# Tuning a nanobody against a nuclear transport factor 2 family protein

The target was a nuclear transport factor 2 family protein from Piscirickettsiaceae.

Target sequence: MANHQRALNDYVSLYETMNLGDLGHLERFFASNARFKDPFNDVQGLDKIQRVFENMFSDLDYPTFSVDEAYLNDDIAYLKWRFNAQLKGKQILIVGLSRVVFNDQGLVSEHIDYWDASEQFYMKLPIIGAVLRFVQRKVSAS

Starting nanobody, numbered sequentially along the chain: EVQLVESGGGVVQPGGSLRLSCVASRIIFRILHAAWYRQTPGNQRDWLATILSNGRTAYADSVKGRFTVSRDNAKNTVYLQMNSLRPEDTALYYCRDTYDGYWGQGTLVTVSS

Computed backbone of the complex, before any changes:
Amino acid sequence: MANHQRALNDYVSLYETMNLGDLGHLERFFASNARFKDPFNDVQGLDKIQRVFENMFSDLDYPTFSVDEAYLNDDIAYLKWRFNAQLKGKQILIVGLSRVVFNDQGLVSEHIDYWDASEQFYMKLPIIGAVLRFVQRKVSAS
Amino acid sequence: EVQLVESGGGVVQPGGSLRLSCVASRIIFRILHAAWYRQTPGNQRDWLATILSNGRTAYADSVKGRFTVSRDNAKNTVYLQMNSLRPEDTALYYCRDTYDGYWGQGTLVTVSS
Repeated sequence: MANHQRALNDYVSLYETMNLGDLGHLERFFASNARFKDPFNDVQGLDKIQRVFENMFSDLDYPTFSVDEAYLNDDIAYLKWRFNAQLKGKQILIVGLSRVVFNDQGLVSEHIDYWDASEQFYMKLPIIGAVLRFVQRKVSAS
Repeated sequence: EVQLVESGGGVVQPGGSLRLSCVASRIIFRILHAAWYRQTPGNQRDWLATILSNGRTAYADSVKGRFTVSRDNAKNTVYLQMNSLRPEDTALYYCRDTYDGYWGQGTLVTVSS
């Protein structure tokens, strides 16, 4: 439908131009009970999604997305993107793909990221301090 | 069980200033990411400003240049400095910890001559 194509265009624009102020208006893009999943997060609810993005702007410098490919089949979109940021001066580059589902109101009800956290994130980070290293070791030991 | 507590509201003339404060009810709870909202009767809560734990800020266009959000991490306190107040700024002002989603009870600001 025309509103799903508009919804996709608006969502891509949000990603490519996102700044901290956009996080005050996420209800314009996400359903209130939307699910957001990536290699580090599996949350439900707009408040928790806002936390994911706030942590990104708090922990990383100059986080930017570039959407290289996007296509829509009915209410489901697939996005291929690059994410660039710096963590304490170290370049982080992540190439990923998202499956995004829009509801009847043109809001995102589900967003699931697929990308290799081991190769693209963990292997490129400096040591993040004792607490984060401790947590990471517990997760990888499973 | 954690409450955020706003203070500093009151009655002020147009063009005046107020400073709102936000603290947590439990001393062990650290305010991480915080935001200020306001609400008039019959309307949704409007986002005004955000301050992250690292001090980065953002503002809604309606208050940019007039309001300043700040924090003192040693006191675990978040502030909203409101300058050049207008009658349309009259509202109940809420502090929110956006990391955990806790809200305050609100503090009333009335701008009237």

All structures and shifts in binding described here were predicted by computer, and none was measured.

## 1. N54L/R56W

The prediction for N54L/R56W was a probable impairment, and a large one. In the starting binder's CDR2 loop, Asn54 hydrogen-bonded to the backbone of target Ser58. Binder Arg56 bonded to the backbone of target Phe57 and Leu60 and formed a salt bridge with Asp61. Leucine and tryptophan could hardly reproduce that polar network, which may explain why the variant had no reliable placement on the target.

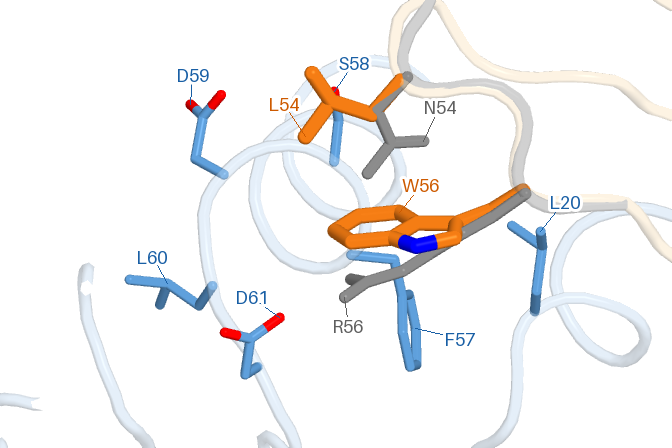
N54L/R56W laid onto the earlier pose, with old side chains in gray, new ones in orange and target residues, including Phe57, Ser58 and Asp61, in blue. Dashes in these pictures mark polar contacts in a single prediction; the discussion ignores those that don't recur across predictions.

## 2. H33R/N54L

With H33R/N54L, the target was expected to be held far more weakly. Binder His33, in CDR1, had rested against target Glu54 and hydrogen-bonded to Asn55. Arginine may have been too long for that spot, but the binder also lost Asn54 again, so neither change could be blamed alone. No convincing complex emerged.

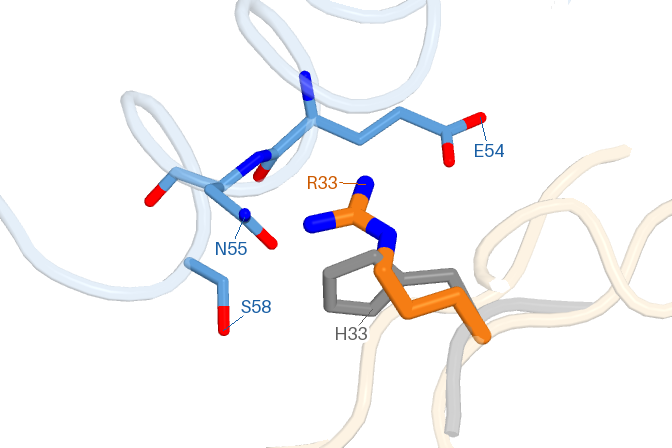
H33R laid onto the earlier pose, beside target Glu54, Asn55 and Ser58.

## 3. T50W/L52H

The T50W/L52H changes seemed to hurt predicted binding badly. In CDR2, binder Leu52 had nestled among target Leu20, Glu54, Phe57 and Ser58, while binder Thr50 only grazed Leu20 and Glu54. A polar histidine may have suited this partly greasy patch poorly, and tryptophan may have crowded it, though the variant's position was too uncertain to tell.

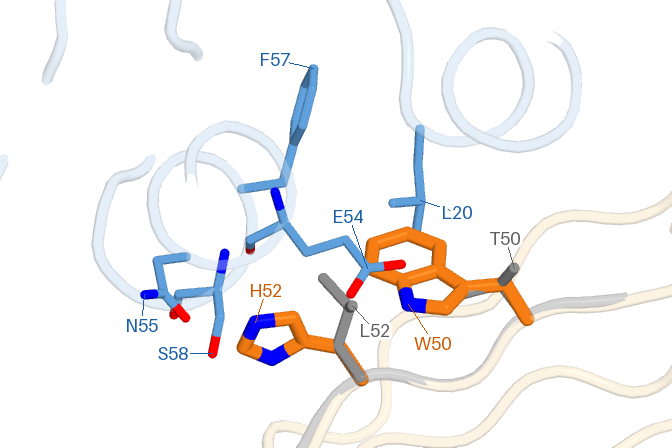
T50W/L52H overlaid on the earlier pose, with target Leu20, Glu54 and Phe57.

## 4. R96K/T98V

The predicted affinity of R96K/T98V came out far behind the starting design. In CDR3, binder Arg96 had formed a salt bridge with target Asp47, and binder Thr98 a hydrogen bond with target Glu54. Lysine kept the charge with less reach, and valine kept the shape without the hydroxyl. Mild as both changes looked, the variant found no dependable binding position.

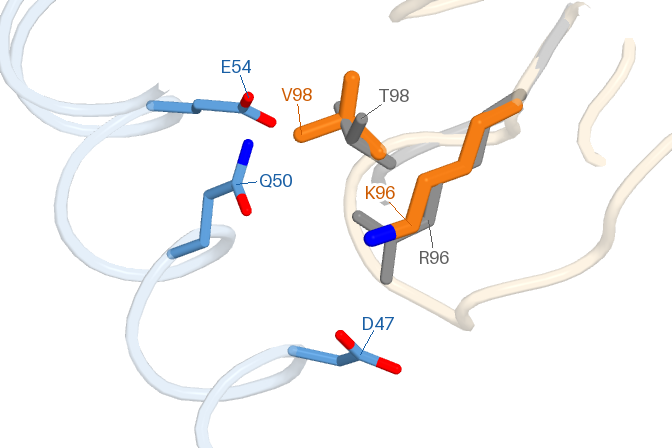
R96K/T98V laid onto the earlier pose, near target Asp47, Gln50 and Glu54.

## 5. L52F/R56Q

L52F/R56Q was modelled as a probable severe impairment, with no clear docking arrangement. Phenylalanine kept binder position 52 hydrophobic but brought a rigid ring to the spot beside target Leu20 and Phe57. Glutamine at binder position 56 lacked the charge that had paired with target Asp61. Poor fit, lost charge or both could have been responsible.

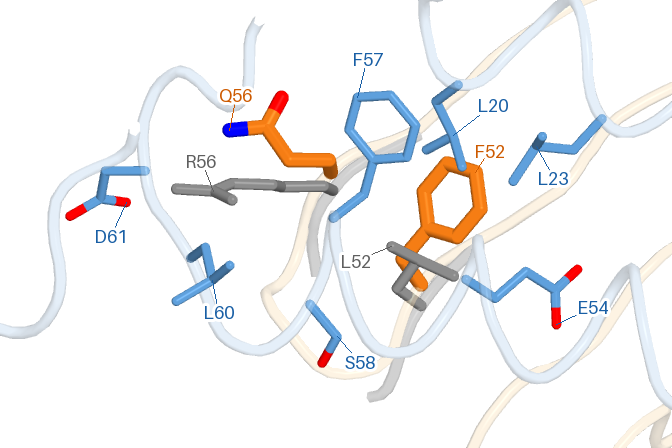
L52F/R56Q overlaid on the earlier pose, with target Leu20, Phe57 and Asp61.

## 6. L52E/R56K

Had L52E/R56K been adopted, the predicted hold on the target would have been much weaker. Glutamate put a charge where binder Leu52 had met target Leu20 and Phe57. Lysine stayed positive but lacked the branched tip with which binder Arg56 could engage both the target backbone and Asp61. The variant could not be placed with confidence.

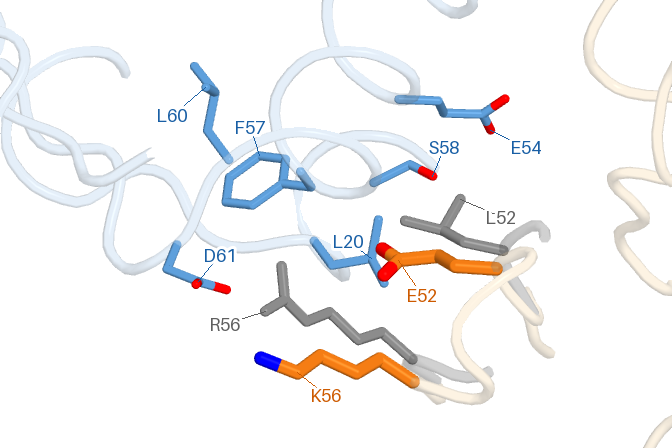
L52E/R56K laid onto the earlier pose, among target Leu20, Glu54, Phe57 and Asp61.

## 7. S53N/R96I

S53N/R96I appeared to do great harm to modelled binding, leaving no trustworthy complex. Binder Ser53 had hydrogen-bonded to target Ser58, a link that the longer asparagine might not have preserved. Isoleucine at binder position 96 had no way to replace the salt bridge to target Asp47.

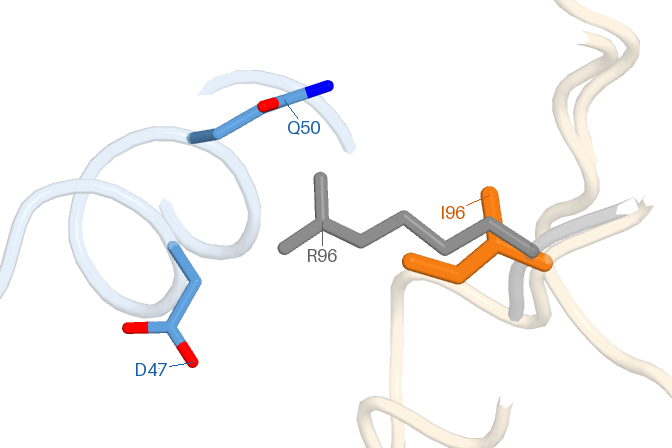
R96I with target Asp47 and Gln50.

## 8. N54E/D100A

In computed affinity, N54E/D100A fell far behind the starting design, and its placement was uncertain. Glutamate lacked the amide donor that binder Asn54 could offer the backbone of target Ser58. Alanine removed the salt bridge between binder Asp100, in CDR3, and target Arg51. This variant alone could not separate the effects.

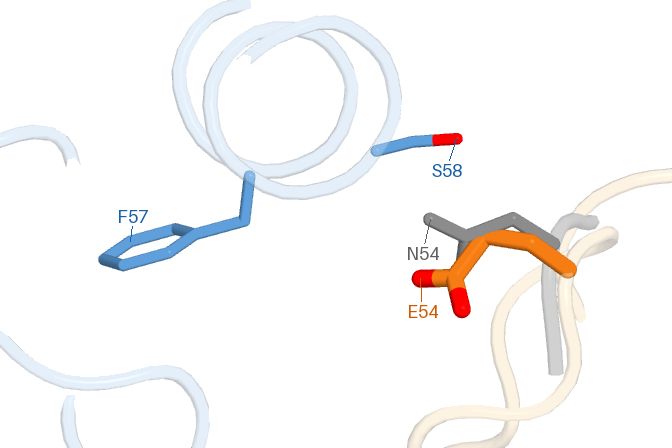
N54E beside target Phe57 and Ser58.

## 9. T98E/Y99G

For T98E/Y99G, the forecast was a probable impairment. Binder Glu98 hydrogen-bonded to target Gln50 and made a backbone hydrogen bond with Arg51, but its negative charge sat close to target Asp47 and Glu54. Binder Tyr99 had lain against target Arg51 and Asn55, whereas glycine only brushed the surface. Repulsion and lost packing plausibly outweighed the new bonds.

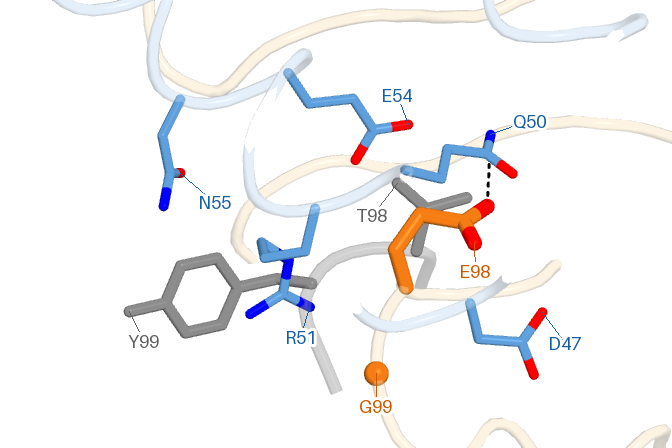
T98E/Y99G with target Asp47, Gln50, Arg51, Glu54 and Asn55.

## 10. N54D/D100F

A binder carrying N54D/D100F was predicted to hold the target far more loosely, with no well-defined position. Aspartate matched the size of binder Asn54 but could not ordinarily donate a hydrogen bond to the backbone of target Ser58. Phenylalanine at binder position 100 traded the salt bridge with target Arg51 for hydrophobic bulk. The starting design remained the best design so far.

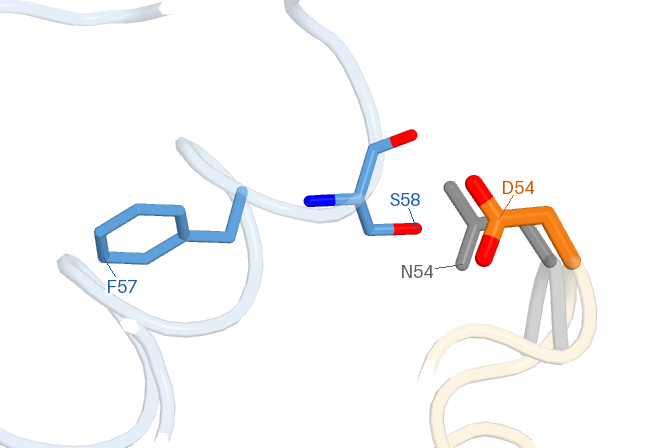
N54D laid onto the earlier pose, next to target Phe57 and Ser58.

## 11. T98S/Y99E

The prediction for T98S/Y99E was a probable improvement. Binder Ser98 kept the hydrogen bond to target Glu54 and also leaned against Arg51. Binder Glu99 gave up the tyrosine's contact with target Asn55, but still lay along Arg51 and now formed a salt bridge with it. An acid seemed better placed here than at position 98, although the serine may also have contributed. Both changes were carried forward.

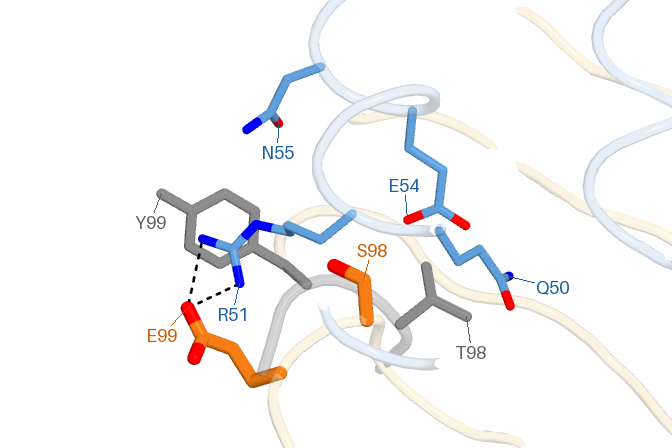
T98S/Y99E with target Gln50, Arg51, Glu54 and Asn55.

## 12. L32E/H33N

Adding L32E/H33N was expected to weaken the hold on the target. Binder Leu32 had touched target Arg51, but glutamate found no lasting partner despite its complementary charge. Binder Asn33 only skimmed target Glu54, Asn55 and Ser58, losing the histidine's packing and hydrogen bond. CDR1 appeared to have lost much of its grip, and the changes were dropped.

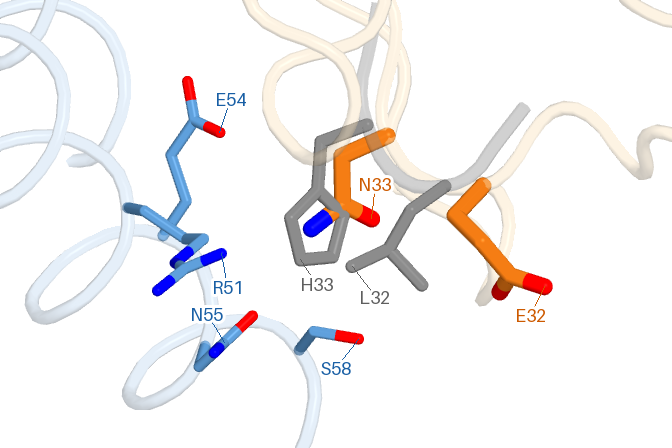
L32E/H33N near target Arg51, Glu54, Asn55 and Ser58.

## 13. L52M/D100F

The L52M/D100F changes seemed to damage predicted binding severely, and no credible complex formed. In the best design so far, binder Asp100 no longer had a steady target contact. Suspicion therefore fell on the flexible methionine replacing binder Leu52 against target Leu20 and Phe57, though a bulky phenylalanine could also have disturbed CDR3.

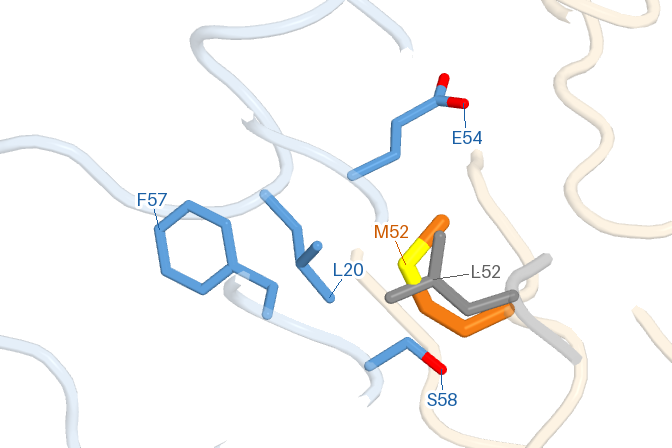
L52M among target Leu20, Glu54, Phe57 and Ser58.

## 14. L32K/D100A

Set against the best design so far, the modelled affinity of L32K/D100A came out ahead. Binder Lys32 exchanged the leucine's contact with target Arg51 for a hydrogen bond to Asn55. Binder position 100 had no stable partner before or after. The gain might have come from the new bond or from shedding an unused charge, and it suggested that N54E had been the larger problem in variant 8, albeit in a different background. Both changes were kept.

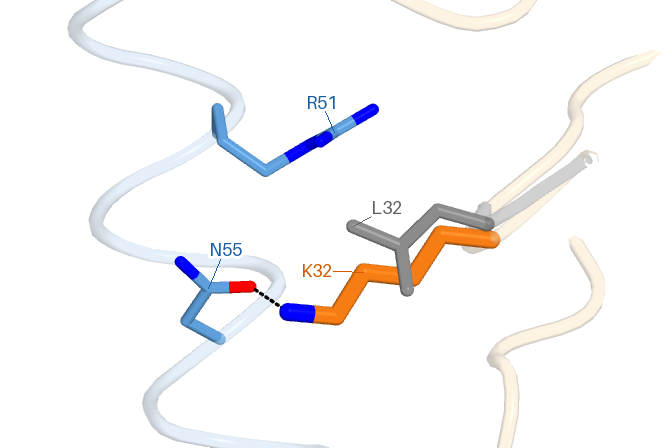
L32K with target Arg51 and Asn55.

## 15. D97F/E99N

D97F/E99N was computed to be a probable impairment. Binder Asp97 and Glu99 had each formed a salt bridge with target Arg51. Phenylalanine made no lasting contact and asparagine hardly reached the arginine. Binder Ser98 also lost its hydrogen bond to target Glu54, settling against Arg51. The result suggested that this target arginine favored acidic neighbors, and both acids stayed.

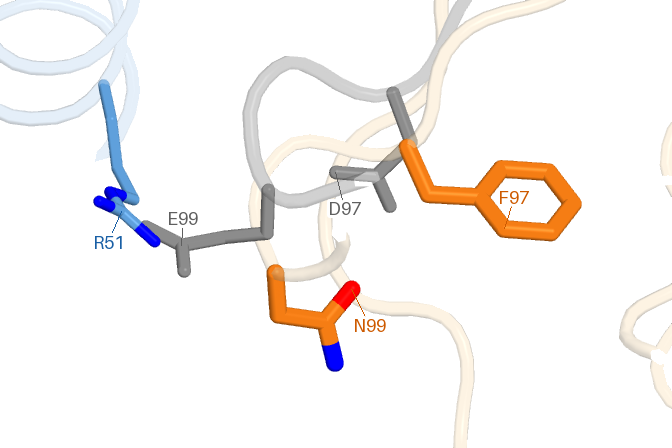
D97F/E99N around target Arg51.

## 16. R30I/S98H

With R30I/S98H adopted, the target was predicted to be held more tightly. Binder His98 retained the contact with target Asp47 and the hydrogen bond to Glu54, gave up a bond to Arg51 and added packing against Gln50. Its ring may have filled the space better while remaining polar. Binder position 30, in CDR1, had no steady target contact either way, but an indirect effect could not be excluded. This became the best design so far.

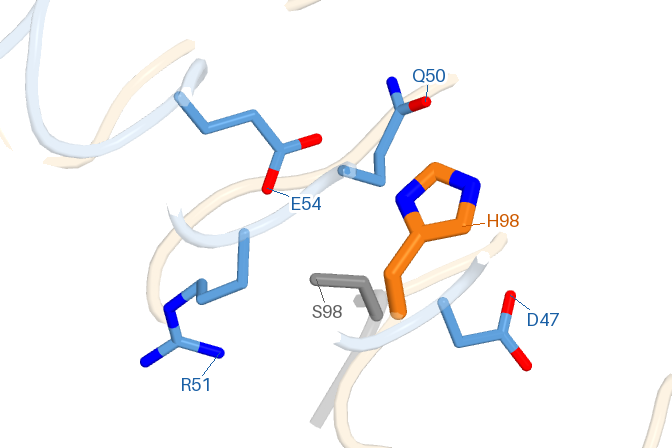
S98H with target Asp47, Gln50, Arg51 and Glu54.

## 17. N54T/R96L

N54T/R96L looked very harmful to predicted binding. Leucine could not maintain the salt bridge from binder position 96 to target Asp47, and threonine may have been too short to reach the backbone of target Ser58 as binder Asn54 had. Even with the earlier gains in place, the variant had no reliable position on the target.

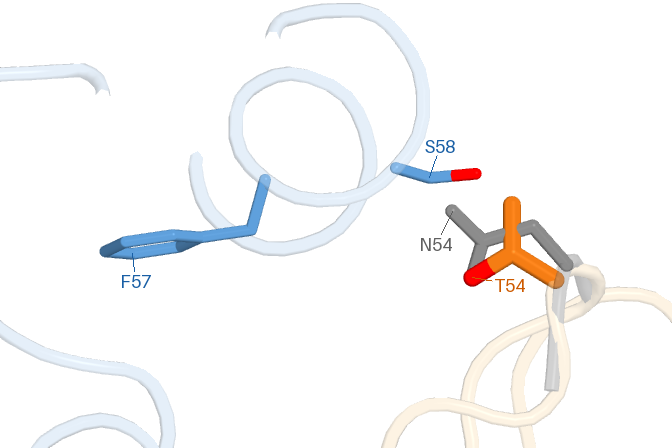
N54T beside target Phe57 and Ser58.

## 18. T50I/A100Y

The computed affinity of T50I/A100Y trailed the best design so far. Binder Ile50 gained packing against target Leu20 and Glu54, while binder Tyr100 found no steady partner. Elsewhere, binder His98 shifted its packing from target Asp47 and Gln50 to Glu54, and binder Glu99 swapped its packing against target Arg51 for a backbone hydrogen bond. The local gain may have been outweighed by this CDR3 rearrangement, and neither change was kept.

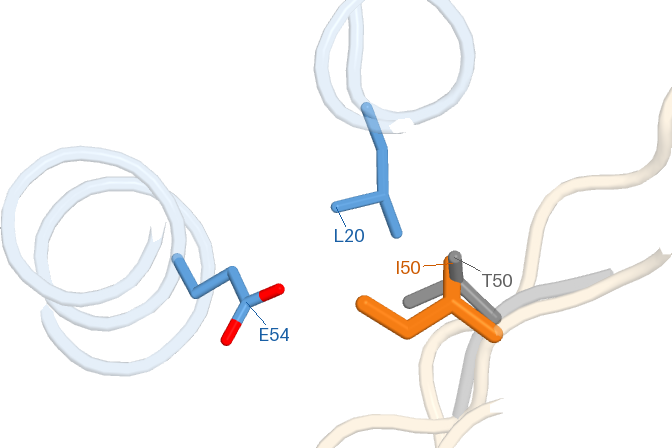
T50I with target Leu20 and Glu54.

## What this target wants from a binder

The best design overall was variant 16, which carried R30I/L32K/T98H/Y99E/D100A relative to the start. Its predicted binding was far better than the starting nanobody's, with moderate confidence in the modelled interface.

Final sequence: EVQLVESGGGVVQPGGSLRLSCVASRIIFIIKHAAWYRQTPGNQRDWLATILSNGRTAYADSVKGRFTVSRDNAKNTVYLQMNSLRPEDTALYYCRDHEAGYWGQGTLVTVSS

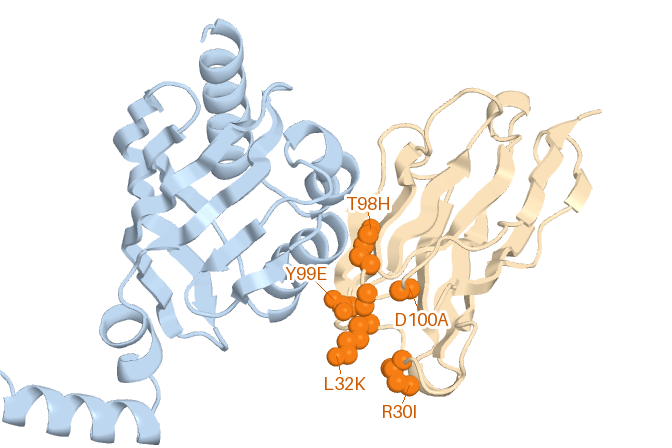
The whole final complex, with the target in pale blue, the binder in pale orange and side chains that differ from the start as orange spheres.

The predictions favored keeping the binder's CDR2 intact: Leu52 against target Leu20 and Phe57, Ser53 and Asn54 hydrogen-bonding to target Ser58, and Arg56 reaching target Asp61 and the nearby backbone. They also favored binder Arg96 opposite target Asp47 and binder His33 beside target Glu54 and Asn55. Every variant that altered binder position 52, 54, 56 or 96 fared far worse, even with conservative replacements, although changes always came in pairs. Binder Trp47, in the framework, lay against target Gly21, Gly24 and His25 but was never varied.

The predicted gains came in CDR3 and CDR1. The favored binder had acids at positions 97 and 99 for target Arg51, and a hydrogen bond donor such as histidine or serine at 98 for target Glu54. Binder Ile30, Lys32 and Ala100 accompanied gains, but the final contacts did not explain their value: Lys32 ended up near the like charge of target Arg51, without its bond to Asn55. The predictions argued against an acid at binder position 98, stripping the acids around target Arg51, and adding bulk at binder positions 50 or 100, which appeared only in variants that fell behind.